# Designing a minibinder for TsaE

The target is tRNA threonylcarbamoyladenosine biosynthesis protein TsaE, from the FCB group.

Target sequence: MTVAVEPVSAVGEFHPASASDTARLGLRLAAALKPGHLVALSGDLGAGKTCLIQGIAEGLGVTDIVNSPTFVLLNLYAGEDATGGELTVYHFDLYRLGSGEELEDIGGIEFFADPHGVSLVEWADRMPEVLPESRWEVCLEHGTTADERLIRWRHLVAKKVHGREIA

Starting binder: MSKKQKKKRLKNALKIIALNAEELEEIIDNGDFDEETLEKIVQIATILIQQFKVFIKRAKSSLK

The two are predicted to dock like this:
Amino acid sequence: MTVAVEPVSAVGEFHPASASDTARLGLRLAAALKPGHLVALSGDLGAGKTCLIQGIAEGLGVTDIVNSPTFVLLNLYAGEDATGGELTVYHFDLYRLGSGEELEDIGGIEFFADPHGVSLVEWADRMPEVLPESRWEVCLEHGTTADERLIRWRHLVAKKVHGREIA
Amino acid sequence: MSKKQKKKRLKNALKIIALNAEELEEIIDNGDFDEETLEKIVQIATILIQQFKVFIKRAKSSLK
Repeated sequence: MTVAVEPVSAVGEFHPASASDTARLGLRLAAALKPGHLVALSGDLGAGKTCLIQGIAEGLGVTDIVNSPTFVLLNLYAGEDATGGELTVYHFDLYRLGSGEELEDIGGIEFFADPHGVSLVEWADRMPEVLPESRWEVCLEHGTTADERLIRWRHLVAKKVHGREIA
Repeated sequence: MSKKQKKKRLKNALKIIALNAEELEEIIDNGDFDEETLEKIVQIATILIQQFKVFIKRAKSSLK
């Protein structure tokens, strides 16, 4: 019997003591993700960002090596949803983009809404205007000391008003 | 999923593959074939392999 991974709550915070702790948080985040969800990553995550992303991808069934796309905009990985069905994991890095129009020109925004995918978006706070209103926001922050790290998250869910989504 | 949506998903995967193949060509054209450049070449080639895995899965799903 494998150890069950407890999904994160819709709002929370975590103080990792190690890279392994950060990767395990990634697994817990993945357990809360559903097809069509997007994770907007922000803050100074450094090496912690890589560990978190790898943990999320592992929890979404990705078996390939997941690297930060430092010189490409977008990677695709084959993953699995909770039923073992096909799931695409989209991994974006917005650091090098000059504008949201540039992202739109390559069709990147269309992938955010893929009901058969999950999007992991690094440097998402550089272009908040391109992000869907419904999303997970995950931020790595410094604590009160230089050694302390803090990861905060919240699941933003747009509300319907006369058939339209609102924040 | 409609046939139109299935075709769109295949073409979107191919578009991403094409973008990364263009990046690989640029690195080859502009690189000095030192260790750093060769590592980039291998990494993008690995990305392309993984993206073709996604493409193949989507194509197989469309056969149903």

All structures and binding effects here are computed predictions, not measurements.

## 1. Position 50

What does Q to R at position 50, in the binder's second helix, do to the interaction?

Result: It is predicted to loosen, so the starting design remains the template, the best so far. Q50 rests against target D64 and Y77 and hydrogen-bonds to the I65 backbone. The mutant cannot be placed reliably; arginine may be too long here.

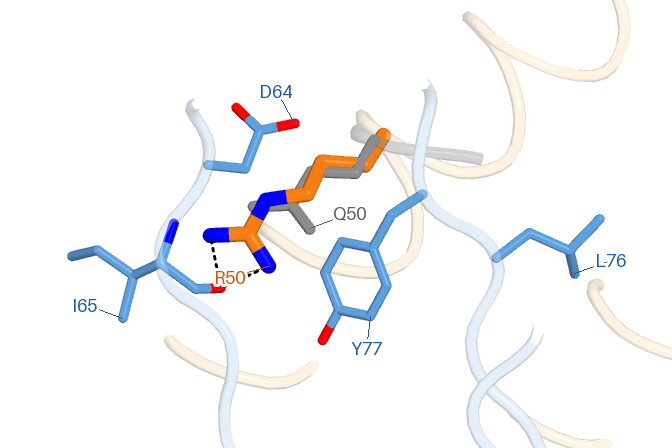
Q to R at position 50 near target D64, I65 and Y77, with the old side chain gray, the new orange and target residues blue. The close-ups each come from a single predicted structure, whose polar contacts are dashed; some don't hold up in repeat predictions, and the text doesn't count them.

## 2. Position 51

Is the binder improved by Q to D at position 51, in helix 2?

Result: It appears so, with a large predicted gain, and this mutant becomes the template. Q51 only leans on target L76, while D51 also hydrogen-bonds to its backbone. The short carboxylate probably suits an exposed amide on this strand.

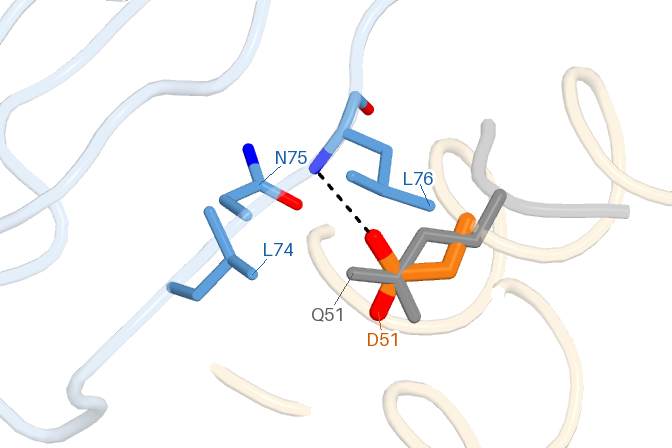
Q to D at position 51 beside target L74, N75 and L76.

## 3. Positions 23 and 44

If you tried E to M at position 23 (helix 1) with I to V at position 44 (helix 2), what would you anticipate?

Result: A steep decline in predicted binding. M23 loses glutamate's salt bridge to target R96, and the smaller V44 no longer reaches target F71. The binder's D51 also releases target L76.

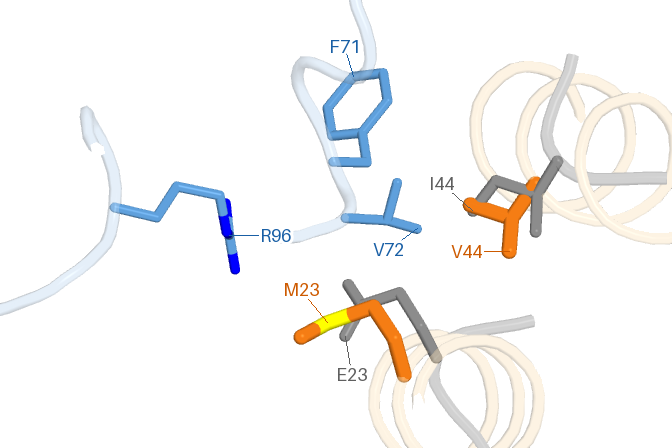
E to M at position 23 and I to V at position 44 near target F71, V72 and R96.

## 4. Positions 40 and 53

With K to Q at position 40 and K to Y at position 53, both in helix 2, is affinity gained or lost?

Result: Predicted affinity falls. Q40 keeps lysine's contact with target F71, but Y53 trades a salt bridge to target D64 for contact with A78, possibly a poor exchange.

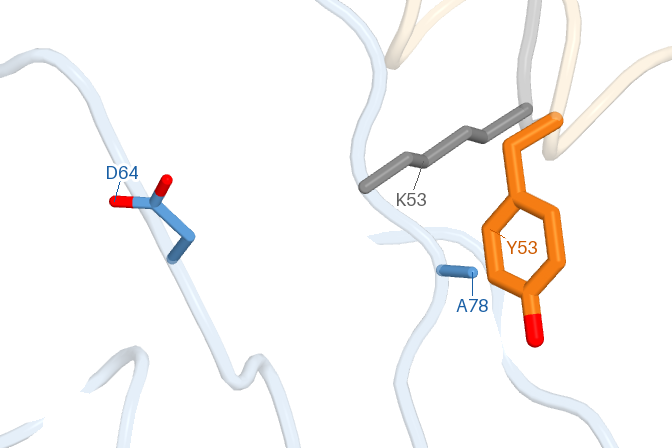
K to Y at position 53 near target D64 and A78.

## 5. Positions 13 and 50

Does A to R at position 13 (helix 1), with Q to V at position 50, sacrifice binding strength?

Result: Yes, predicted strength drops sharply. A13 grazes target L76 and Q50 meets target D64 and Y77, but the mutant has no dependable pose. Crowding by arginine or loss of the polar amide could be responsible.

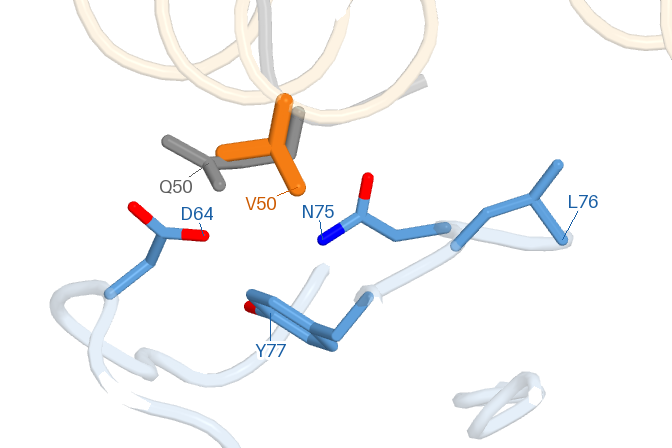
Q to V at position 50, laid onto the template's pose, near target D64 and Y77.

## 6. Positions 23 and 58

What do E to D at position 23 and R to K at position 58 (helix 2) do to the interaction?

Result: They loosen it greatly in the model. D23 keeps the bridge to target R96 but leaves V72. K58 still hydrogen-bonds to target T88 but loses Y90 and D114, perhaps because lysine lacks arginine's spread of donors.

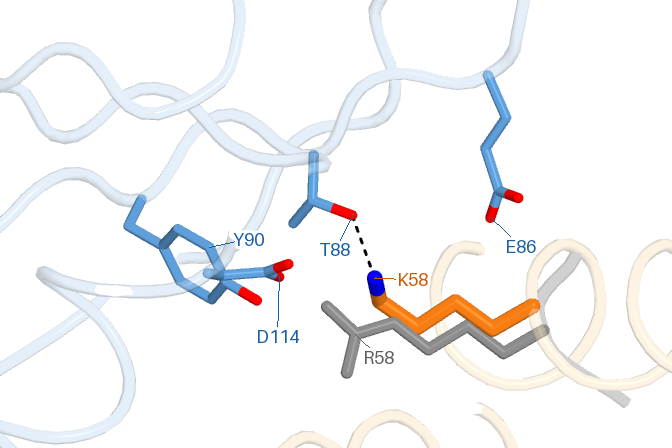
R to K at position 58 near target T88, Y90 and D114.

## 7. Position 23

Is the binder improved by E to M at position 23 alone?

Result: It appears not; predicted binding is much worse. Methionine still touches target V72 but cannot pair with R96, suggesting that charge matters here. This replacement is harmful even without mutant 3's change at position 44.

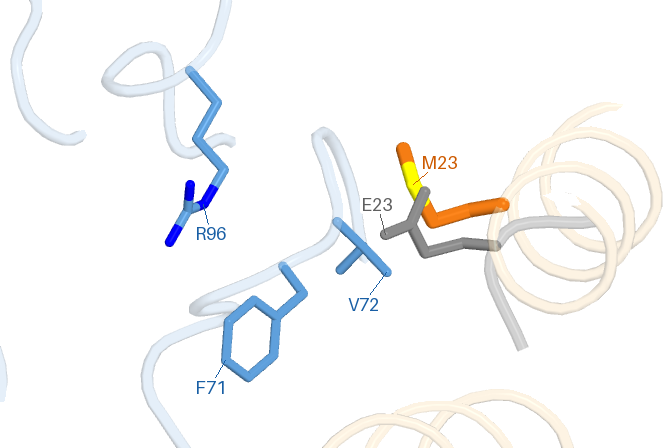
E to M at position 23 near target V72 and R96.

## 8. Positions 16 and 44

What would you anticipate from I to T at position 16 (helix 1) with I to L at position 44?

Result: A predicted decline. Binder I16 sits against target L74, L76 and F111, whereas the smaller, polar T16 misses F111. L44 keeps target F71 but loses V72. Both replacements thin the hydrophobic packing, which may explain the outcome.

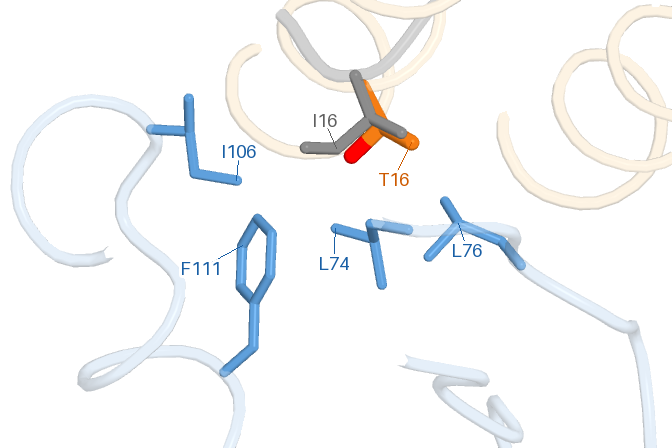
I to T at position 16 among target L74, L76 and F111.

## 9. Position 51

Does the mutant with D to F at position 51 gain or lose affinity against the template?

Result: It is predicted to lose heavily, and its placement becomes uncertain. Phenylalanine cannot reproduce aspartate's hydrogen bond to the target's L76 backbone, and its ring may crowd the strand.

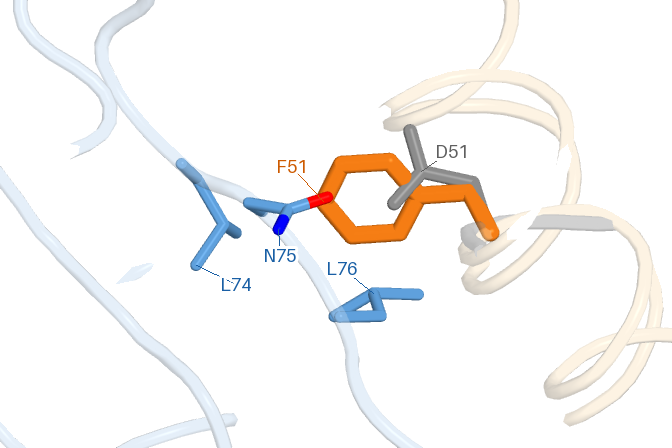
D to F at position 51, laid onto the template's pose, beside target L76.

## 10. Positions 40 and 54

Do K to W at position 40 and V to G at position 54 (helix 2) sacrifice binding strength?

Result: Yes, severely, by prediction, and no reliable pose emerges. Tryptophan adds bulk where K40 meets target F71. Glycine removes the side chain covering target L76, Y77 and A78, and may destabilize the helix.

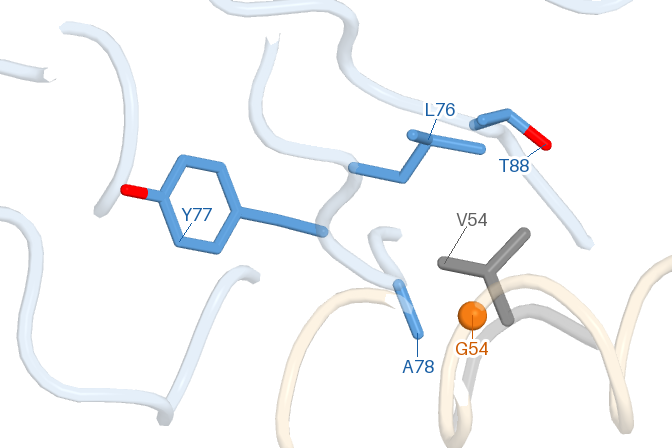
V to G at position 54 near target L76, Y77 and A78.

## 11. Positions 6 and 16

What do K to H at position 6 and I to V at position 16, both in helix 1, do to the interaction?

Result: They tighten the modelled interaction, and both enter the template. Neither residue at position 6 touches the target steadily. V16, unlike threonine, preserves contact with target L74, L76 and F111. These contacts leave the gain unexplained.

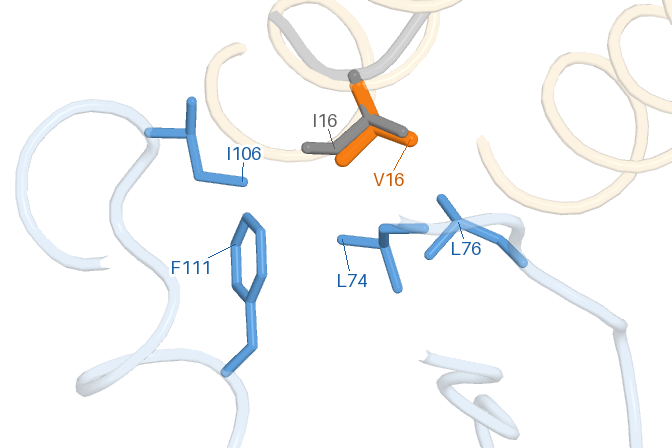
I to V at position 16 among target L74, L76 and F111.

## 12. Positions 13 and 57

Is the binder improved by A to W at position 13 and K to R at position 57 (helix 2)?

Result: It appears not; predicted binding worsens greatly. Both positions go from glancing to firmer contact, W13 with target L76 and F111, R57 with target A78 and E86. However, binder R58 loses target Y90, so added bulk may disturb the fit.

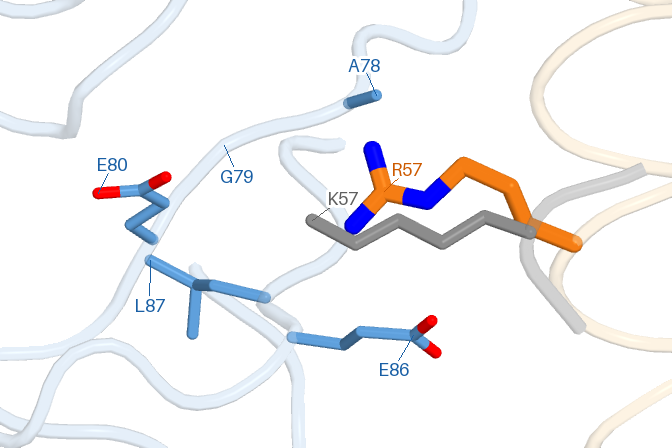
K to R at position 57 near target A78 and E86.

## 13. Positions 12 and 20

If you tried N to R at position 12 and N to H at position 20, both in helix 1, what would you expect?

Result: A large predicted decline. R12 keeps target F111 and adds a bridge to D114, while H20 retains target V72 and the L74 backbone bond. The cost may lie elsewhere: binder D51 loses its backbone bond, and binder K8 its bridge to target E110.

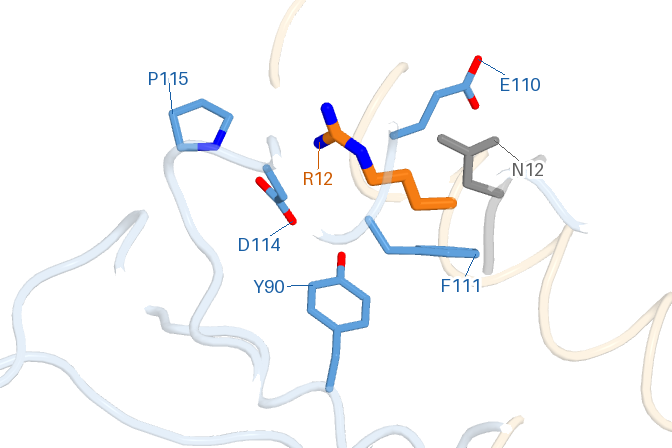
N to R at position 12 near target F111 and D114.

## 14. Positions 15 and 58

With K to M at position 15 (helix 1) and R to H at position 58, is affinity gained or lost?

Result: Much predicted affinity is lost. Position 15 shifts from target I106 to F111, and the shorter H58 holds target T88 but not Y90. Binder D51's backbone bond also disappears.

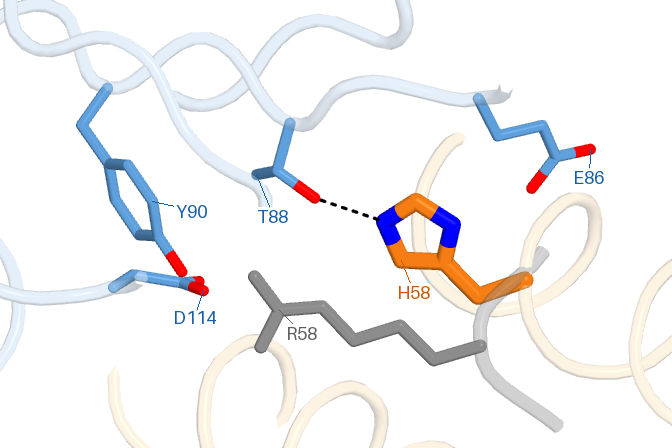
R to H at position 58 near target T88 and Y90.

## 15. Positions 50 and 58

Do Q to N at position 50 and R to V at position 58 sacrifice binding strength?

Result: Yes, computed strength falls steeply. N50 leaves target D64 and Y77 to bond with the L76 backbone. V58 cannot make arginine's hydrogen bonds to target T88 and Y90 and has no steady partner.

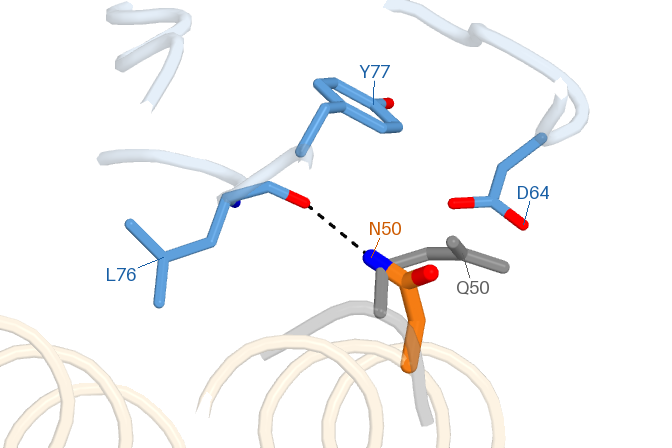
Q to N at position 50 near target D64, L76 and Y77.

## 16. Positions 15 and 61

What do K to Y at position 15 and S to H at position 61 (helix 2) do to the interaction?

Result: They are predicted to loosen it greatly. Y15 still touches target I106, but H61 merely rests on target E86, losing serine's hydrogen bond. Binder K8 also parts from target E110. Either replacement could be responsible.

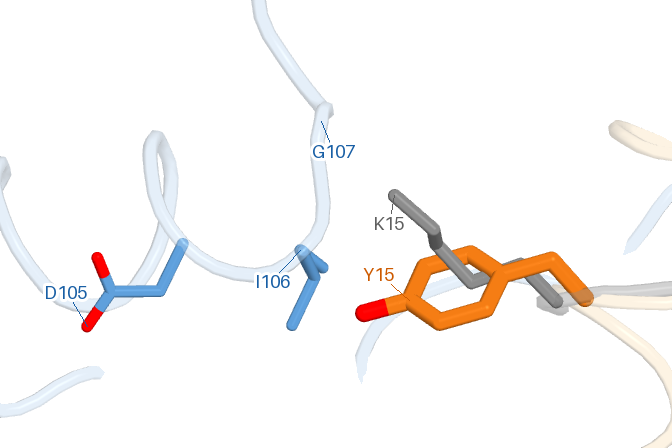
K to Y at position 15 beside target I106.

## 17. Positions 15 and 43

Is the binder improved by K to V at position 15 and Q to T at position 43 (helix 2)?

Result: It appears not; modelled binding worsens. T43 meets target F71 more closely than glutamine does, but V15 scarcely reaches target I106, which lysine's long chain covers.

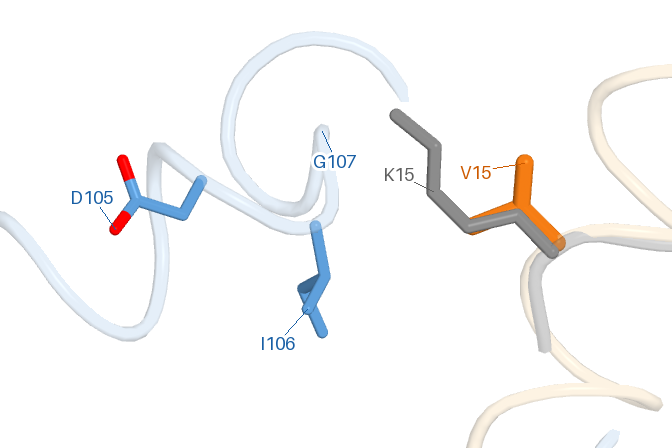
K to V at position 15 beside target I106.

## 18. Positions 50 and 53

What would you anticipate from Q to N at position 50 with K to H at position 53?

Result: A predicted improvement, and both replacements are kept. N50 retains target D64 and Y77 and adds a bond to the I65 backbone. H53 exchanges lysine's salt bridge for a hydrogen bond to target D64 and also touches A78. Shorter side chains may let the helix settle closer. The credit cannot be divided, but mutant 15's decline now points more toward losing R58.

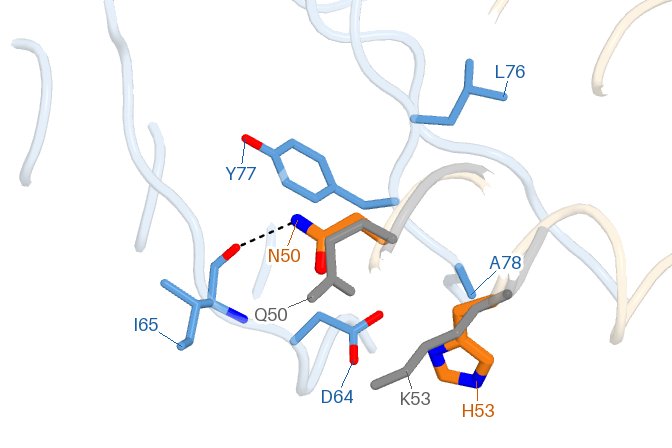
Q to N at position 50 and K to H at position 53 near target D64, I65, Y77 and A78.

## What the target wants

The best design carries H6, V16, N50, D51 and H53, and is predicted to bind far better than the start.

Final binder: MSKKQHKKRLKNALKVIALNAEELEEIIDNGDFDEETLEKIVQIATILINDFHVFIKRAKSSLK

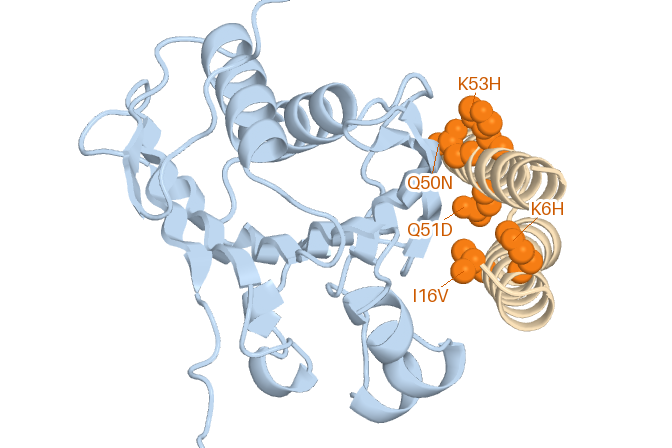
The final complex, with the target pale blue, the binder pale orange and changed side chains as orange spheres.

Most clearly, the predictions favor aspartate at binder position 51, bonding to the target's L76 backbone. They also favor an acid at position 23, although its bridge to target R96 is not evident in the final model.

Evidence from paired replacements is less certain. It favors compact hydrophobic side chains: V16 against target L74, L76 and F111, I44 against target F71 and V72, and V54 along the target's L76 to A78 strand. Polar N50 and H53 suit the target's D64 loop, while long R58 reaches target E86, T88 and Y90, and K15 covers target I106.

The predictions argue against bulk at binder positions 13 and 51, arginine at 50, and shortening R58. Extra contacts seem to offer little when existing hydrogen bonds are lost.